Interviewer: Which surface of the target does this binder cover?

Designer: The target is an intracellular proteinase inhibitor BsuPI domain-containing protein from Halobacteria. The 64-residue minibinder lays two helices over a largely hydrophobic patch of helices and loops, bordered by exposed backbone. All structures and outcomes here are computed predictions, with no experimental test behind them.

Interviewer: The target sequence is: MPRSRRRDGVDRSDDDPFRPNESVERHRPRAAKTLPAATLARWLLPARLHRWAVSVSVDTPATVYEAGEPIPVAIELRNPLPVPVTVRTRSPVPWTWHVDGHRDASQVSEPLPESEARFTLDRGERRRFTRRWQQSFQVSETEWRPADRGEHTIGAGLAVDDPAGKGVYDETTVRIE

The starting binder, our first baseline, is: QKYSSKKKSFYKEFLLTVKEIIEKGGGKNAVSKEFVEDALKLLKEIGDDDEELINALKDYLESN

Folding the sequences together gives this model.
Amino acid sequence: MPRSRRRDGVDRSDDDPFRPNESVERHRPRAAKTLPAATLARWLLPARLHRWAVSVSVDTPATVYEAGEPIPVAIELRNPLPVPVTVRTRSPVPWTWHVDGHRDASQVSEPLPESEARFTLDRGERRRFTRRWQQSFQVSETEWRPADRGEHTIGAGLAVDDPAGKGVYDETTVRIE
Amino acid sequence: QKYSSKKKSFYKEFLLTVKEIIEKGGGKNAVSKEFVEDALKLLKEIGDDDEELINALKDYLESN
Repeated sequence: MPRSRRRDGVDRSDDDPFRPNESVERHRPRAAKTLPAATLARWLLPARLHRWAVSVSVDTPATVYEAGEPIPVAIELRNPLPVPVTVRTRSPVPWTWHVDGHRDASQVSEPLPESEARFTLDRGERRRFTRRWQQSFQVSETEWRPADRGEHTIGAGLAVDDPAGKGVYDETTVRIE
Repeated sequence: QKYSSKKKSFYKEFLLTVKEIIEKGGGKNAVSKEFVEDALKLLKEIGDDDEELINALKDYLESN
């Protein structure tokens, strides 16, 4: 609980662990004039907007690959805001990746579990993931077929409705030669 | 450019709210210096040239 009204001073308490619940100089003042953390977060970023806040990026080390060469895919989720962000997702799987629109490069992927879940990125937090695309698509339970030569789109987005429209989706193009 | 125009606008609305908080709080102690430093970093990342917003954040940092 912040001290009764005055100046700031969260990081400059008077240091006595048994001191009375009072603080004055710069320590109390920040608390005294600073909005409570929960109020500040709600004012700055209402809960409905949290899923807009996450930055999603997709990168590959190169843009051109030889046929058969595994393609590493780097996915990064980032909260560039100075406040924590909690995203409500429509699945316990918080994000997915796709090649040419096929999740996990599969034409027969099972639907995601449809159960609301959430995850939190602290202020400035980045979470990085690596996937590898073997230049093939799953076409049945047991069969994988090589991708055609030419351009392919590798994308990733949060498991929310309309992730591209919310800016929580990214993609990149690679060429197989 | 890291961000789409829509994304830049979203982050700018957040930053404009930070400016409002700073101005309503009387200019000092409304938020921590570290918070405003991070806000200014984000403003630079989106490449926005709103001089009033830039100056409000910088003035707060110079005053605190």

What does F35I do in the first round?

Designer: Phe35, in the binder's second helix, rests against target Leu40, Leu44, Pro82 and Val83. The mutant is predicted to bind worse. Isoleucine keeps target Leu40 and Pro82 and adds Ala37, but loses Leu44 and Val83, probably because it lacks the ring's reach.

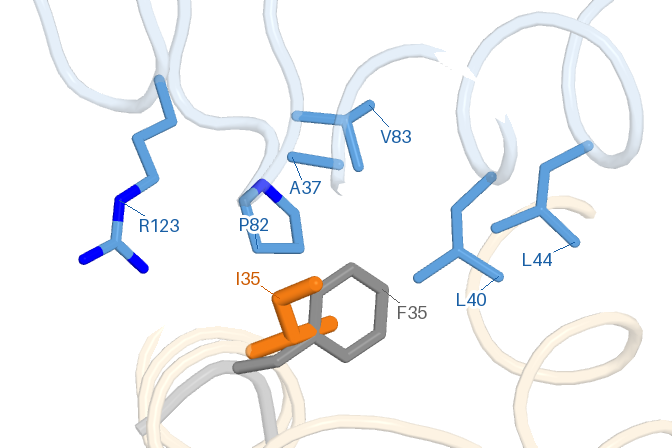
F35I, with the old side chain gray, the new one orange, and target residues including Leu40, Leu44, Pro82 and Val83 blue. In every panel, a dashed line is a polar contact in that particular model; the description keeps to bonds found in a majority of the models.

Interviewer: What about F10W with L42R?

Designer: Binder Phe10, in the first helix, touches target Leu45, Leu49, Trp52 and Ala53, while binder Leu42, in the second, meets target Pro80. The pair brings a large predicted loss, and the binder can no longer be placed reliably. An oversized ring or a charge against a nonpolar surface could be responsible.

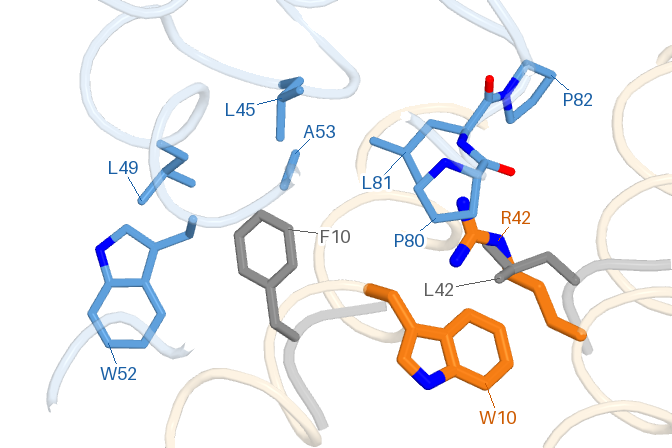
F10W and L42R overlaid on the baseline pose, with target Leu45, Leu49, Trp52 and Pro80.

Interviewer: And K6E with F10P?

Designer: Binder Lys6 lies against target Trp52, which binder Phe10 also touches from one helical turn away. This variant is predicted to bind much worse, with no dependable binding geometry. Proline removes the ring and may disrupt the helix, though the charge reversal could contribute too.

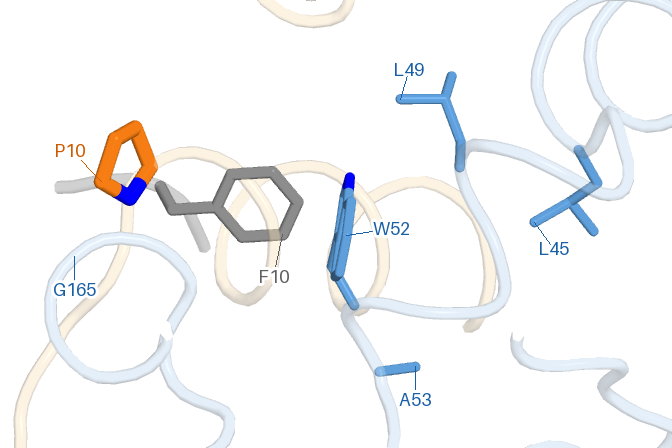
F10P with target Leu45, Leu49, Trp52 and Ala53.

Interviewer: How does K7M fare?

Designer: Lys7, in the binder's first helix, hydrogen-bonds to the backbone of target Trp52, Val54 and Gly167. The predicted loss is large, and the binder's placement becomes uncertain. Methionine is similar in length, but its side chain cannot donate hydrogen bonds, which suggests that lysine's amino group anchors this end.

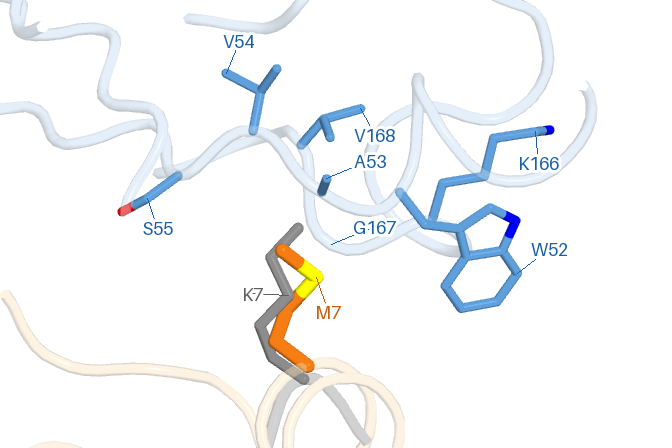
K7M overlaid on the baseline pose, with target Trp52, Val54 and Gly167.

Interviewer: What happens with F35V?

Designer: This replaces the binder ring spanning target Leu40, Leu44, Pro82 and Val83, and it is predicted to bind much worse. Valine reaches only Leu40 and Pro82, and binder Val31 also loses target Leu40. A side chain even smaller than isoleucine seems to leave more of the patch uncovered.

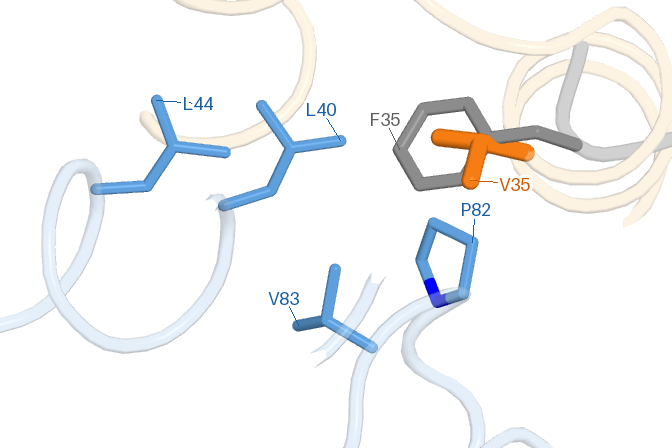
F35V with target Leu40, Leu44, Pro82 and Val83.

Interviewer: And K7M together with N29R?

Designer: Binder Lys7 bonds to the target backbone, while Asn29, in the loop between the binder's helices, only grazes target Lys33 and Thr34. The result is a large predicted loss, with no reliable placement. K7M does that alone, so we learn little about the arginine.

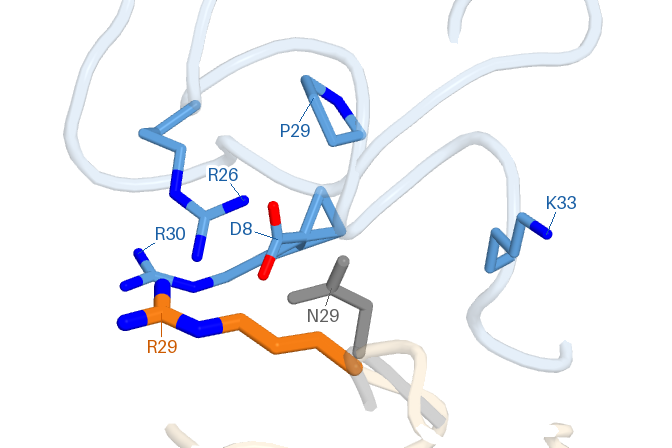
N29R overlaid on the baseline pose, with target Arg26, Arg30 and Lys33.

Interviewer: What does N29D do?

Designer: It changes that same binder asparagine at the fringe of target Lys33 and Thr34. This is a predicted gain, and N29D enters the baseline. Aspartate merely brushes Thr34, so direct contacts don't explain it. Longer-range attraction to target Arg26, Arg30 and Lys33 is one possibility.

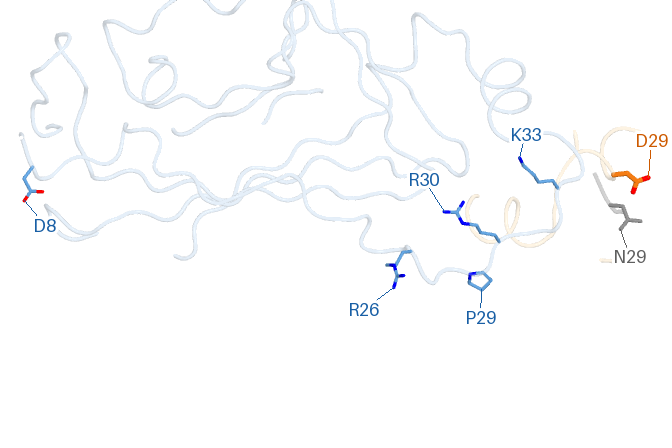
N29D with target Arg26, Arg30 and Lys33.

Interviewer: How about A39T?

Designer: Ala39, in the binder's second helix, has only glancing contact with target Pro82. The mutant is predicted to bind worse. Threonine's contact is just as faint, and a new salt bridge from binder Asp38 to target Arg123 does not compensate. Perhaps the cost comes from threonine's branching, which suits helices less well.

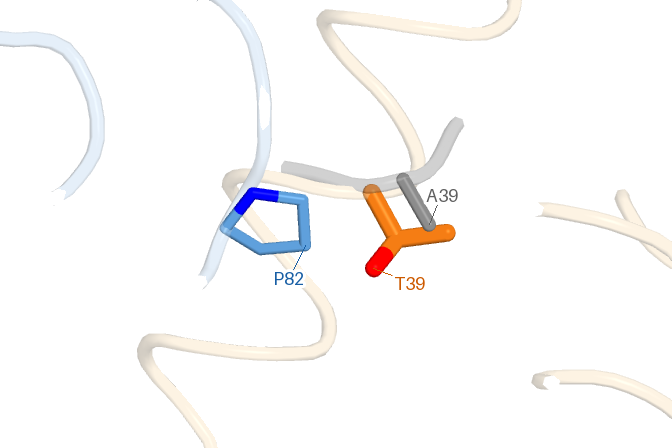
A39T with target Pro82.

Interviewer: What does F35I do on the baseline carrying N29D?

Designer: Binder Phe35 still covers target Leu40, Leu44, Pro82 and Val83. This time the predicted loss is large. Isoleucine holds only Leu40 and Pro82, and the binder shifts on the target. The ring again appears necessary to reach Leu44 and Val83.

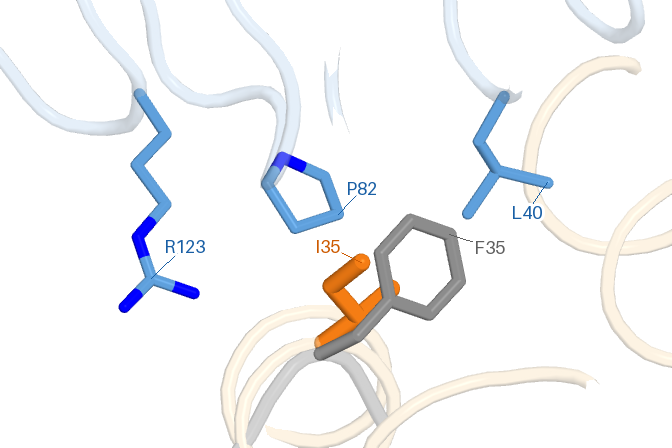
F35I with target Leu40, Pro82 and Arg123, the baseline binder overlaid on the new pose.

Interviewer: And V18G?

Designer: Val18, in the binder's first helix, only skims target Leu44 in this baseline. With glycine, the design is predicted to bind much worse. The faint contact persists, but binder Phe10 loses target Leu49 and binder Phe35 loses target Leu44. Flexible glycine may loosen the helix and the packing that positions those rings.

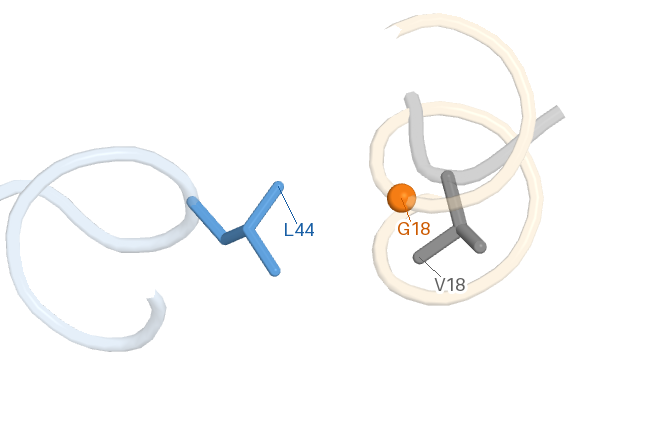
V18G with target Leu44.

Interviewer: What comes of Q1H with E34R?

Designer: Gln1, at the binder's tip, hardly reaches target Arg78, and Glu34, in its second helix, has no consistent partner. Predicted binding is about the same, so neither is kept. Histidine hydrogen-bonds to target Arg78 and Arg126, while the new arginine lies against the like-charged target Arg123. These effects may cancel, or each may be small.

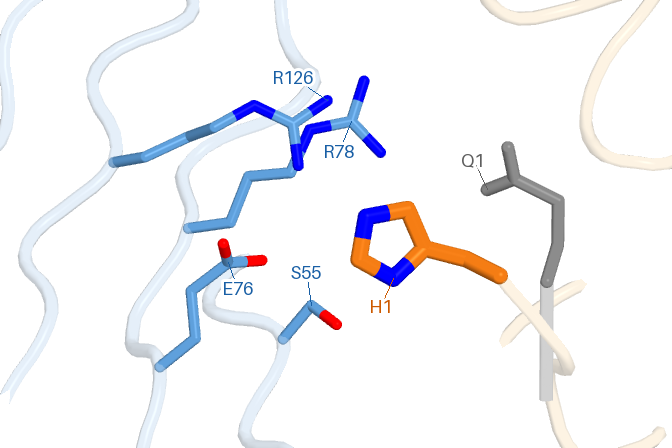
Q1H with target Arg78 and Arg126.

Interviewer: What about Y3F with I21V?

Designer: Tyr3, in the binder's opening loop, hydrogen-bonds to target Arg78, and Ile21, in its first helix, touches target Leu44. The pair is predicted to bind better, and both join N29D in the baseline. Phe3 settles against target Ser55 and Pro80, Val21 meets target Trp43, and binder Lys7 adds packing against target Gly167. Losing the hydroxyl may let the ring find a snugger seat, but neither mutation can be credited alone.

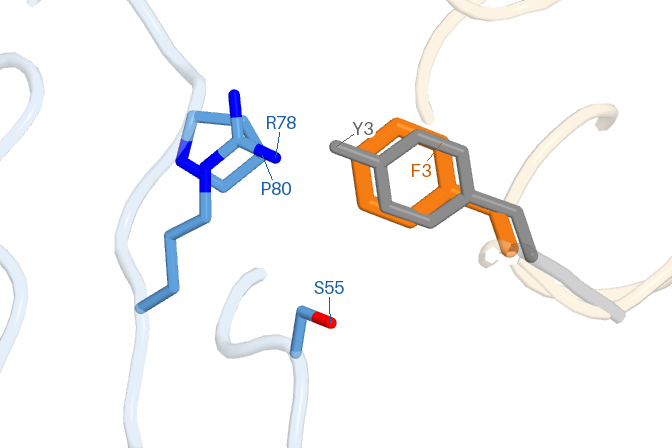
Y3F with target Ser55, Arg78 and Pro80, the earlier binder overlaid on the new pose.

Interviewer: And Q1H by itself?

Designer: Binder Gln1 now has no lasting contact with the target. The prediction is essentially unchanged, and the baseline stays. Histidine touches target Ser57, but a contact from a presumably mobile chain end may be worth little.

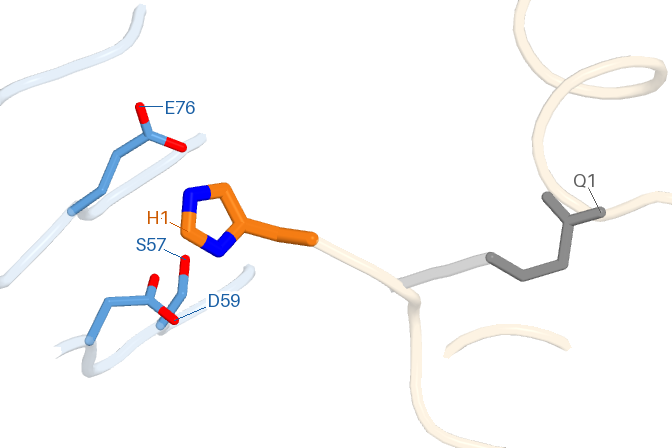
Q1H with target Ser57, Asp59 and Glu76, the baseline binder overlaid on the new pose.

Interviewer: How does V31E turn out?

Designer: Val31, in the binder's connecting loop, touches target Leu40 in the starting design but has no regular partner in this baseline. The mutation gives a large predicted loss and leaves the binding geometry unresolved. Lost contacts don't account for that. Glutamate might disturb the loop or repel target Asp11, Asp14 and Asp15.

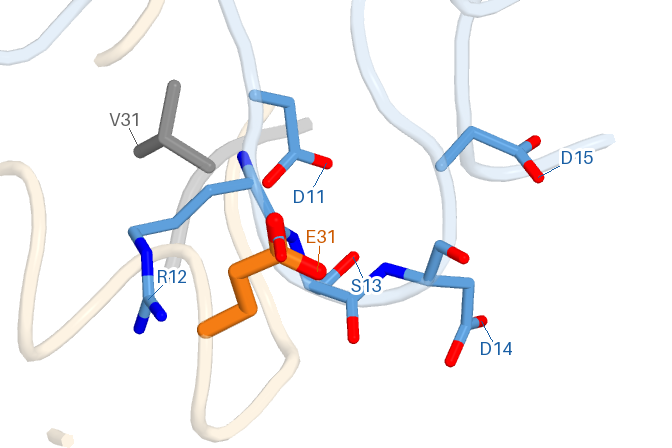
V31E overlaid on the baseline pose, with target Asp11, Arg12, Asp14 and Asp15.

Interviewer: What does F14Y do?

Designer: Phe14, midway along the binder's first helix, nestles among target Leu44, Leu81, Pro82 and Val83. The tyrosine variant is predicted to bind much worse. Its ring trades target Leu44 for Leu45, and binder Lys6 loses a hydrogen bond to the backbone of target Gly165. The hydroxyl is probably costly to bury in such nonpolar surroundings.

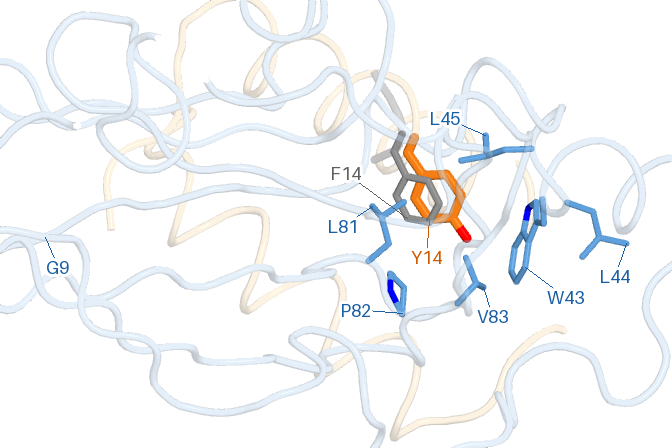
F14Y with target Leu44, Leu45, Leu81, Pro82 and Val83.

Interviewer: And the round with S32Y?

Designer: Ser32, in the binder's connecting loop, makes no persistent target contact. The outcome is a predicted loss. Tyrosine reaches target Leu35, and binder Leu42 picks up target Leu81, so the contacts offer no explanation. The loop may simply accommodate a small residue more easily.

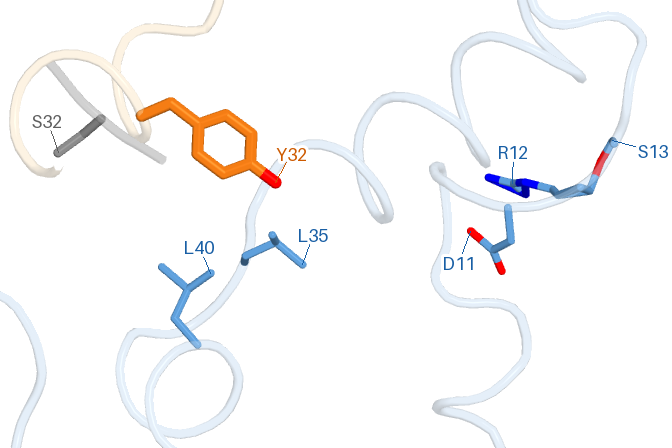
S32Y with target Leu35 and Leu40.

Interviewer: How do Q1H and E34R fare on the present baseline?

Designer: Neither binder Gln1 nor Glu34 engages the target steadily here. Predicted binding stays about level, and neither mutation is carried forward. Histidine meets target Ser57, and arginine again sits against target Arg123. Since Q1H alone is neutral, E34R seems to matter little too.

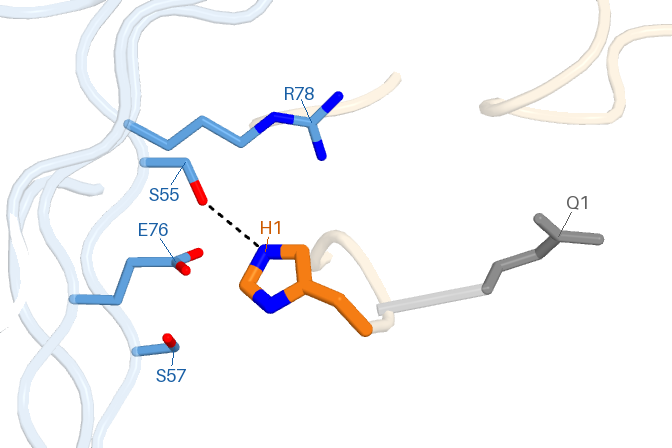
Q1H with target Ser55, Ser57 and Arg78, the baseline binder overlaid on the new pose.

Interviewer: What about F10D with D29L?

Designer: Binder Phe10 covers target Leu45, Leu49, Trp52 and Ala53, while binder Asp29 lightly brushes target Lys33 and Thr34. The variant is predicted to bind worse. Asp10 retains only Leu49, Leu29 grazes Thr34, and binder Lys6 and Lys7 lose backbone hydrogen bonds to target Gly165, Val54 and Gly167 between them. Swapping a ring for a charge on a hydrophobic patch is a plausible cause, but the favorable Asp29 disappears at the same time.

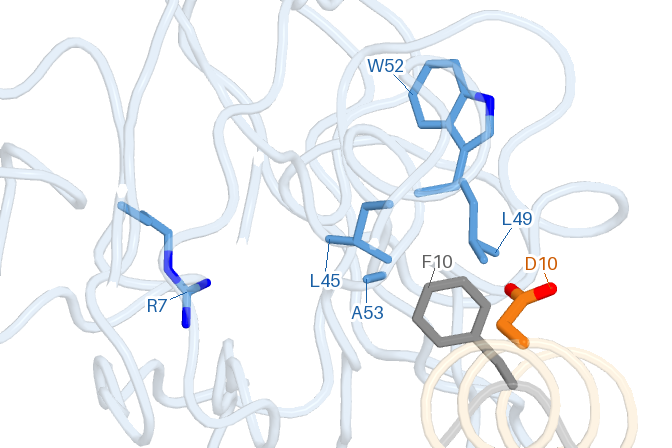
F10D with target Leu45, Leu49, Trp52 and Ala53.

Interviewer: Which design is best overall?

Designer: The one carrying Y3F, I21V and N29D. It is predicted to bind much better than the start, with a confidently modelled interface.

Its sequence is: QKFSSKKKSFYKEFLLTVKEVIEKGGGKDAVSKEFVEDALKLLKEIGDDDEELINALKDYLESN

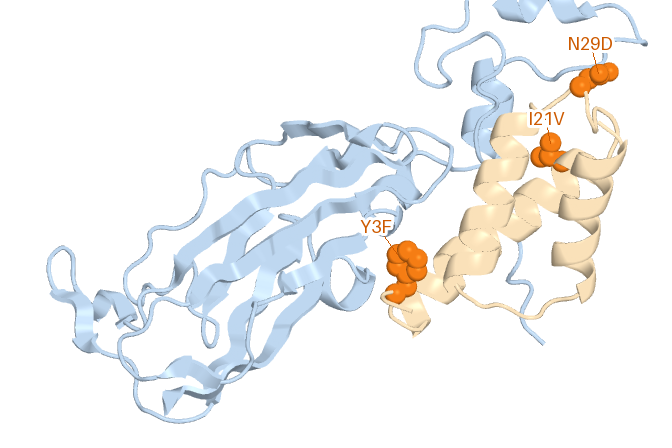
The whole final complex, with the target pale blue, the binder pale orange, and the Y3F, I21V and N29D side chains as orange spheres.

Interviewer: So what does this target want from a binder?

Designer: The predictions favor a nonpolar, aromatic center. Binder Phe10 covers target Leu45, Leu49, Trp52 and Ala53, while binder Phe14 and Phe35 bridge target Leu44 and the loop around Pro82. Beside them, binder Lys7 supplies hydrogen bonds to exposed target backbone, with Lys6 bonding nearby. Binder Tyr11, Thr17 and Leu42 add packing, and binder Glu45 forms a salt bridge with target Arg78, though no round isolates their contributions.

At the binder's edges, the predictions favor Phe3 and Val21 as a pair, and aspartate at position 29. They disfavor smaller branched residues at 35, a hydroxyl on the ring at 14, and losing the amino group at 7. They also argue against glycine at 18, glutamate at 31, tyrosine at 32 and threonine at 39, so even positions with little target contact need care.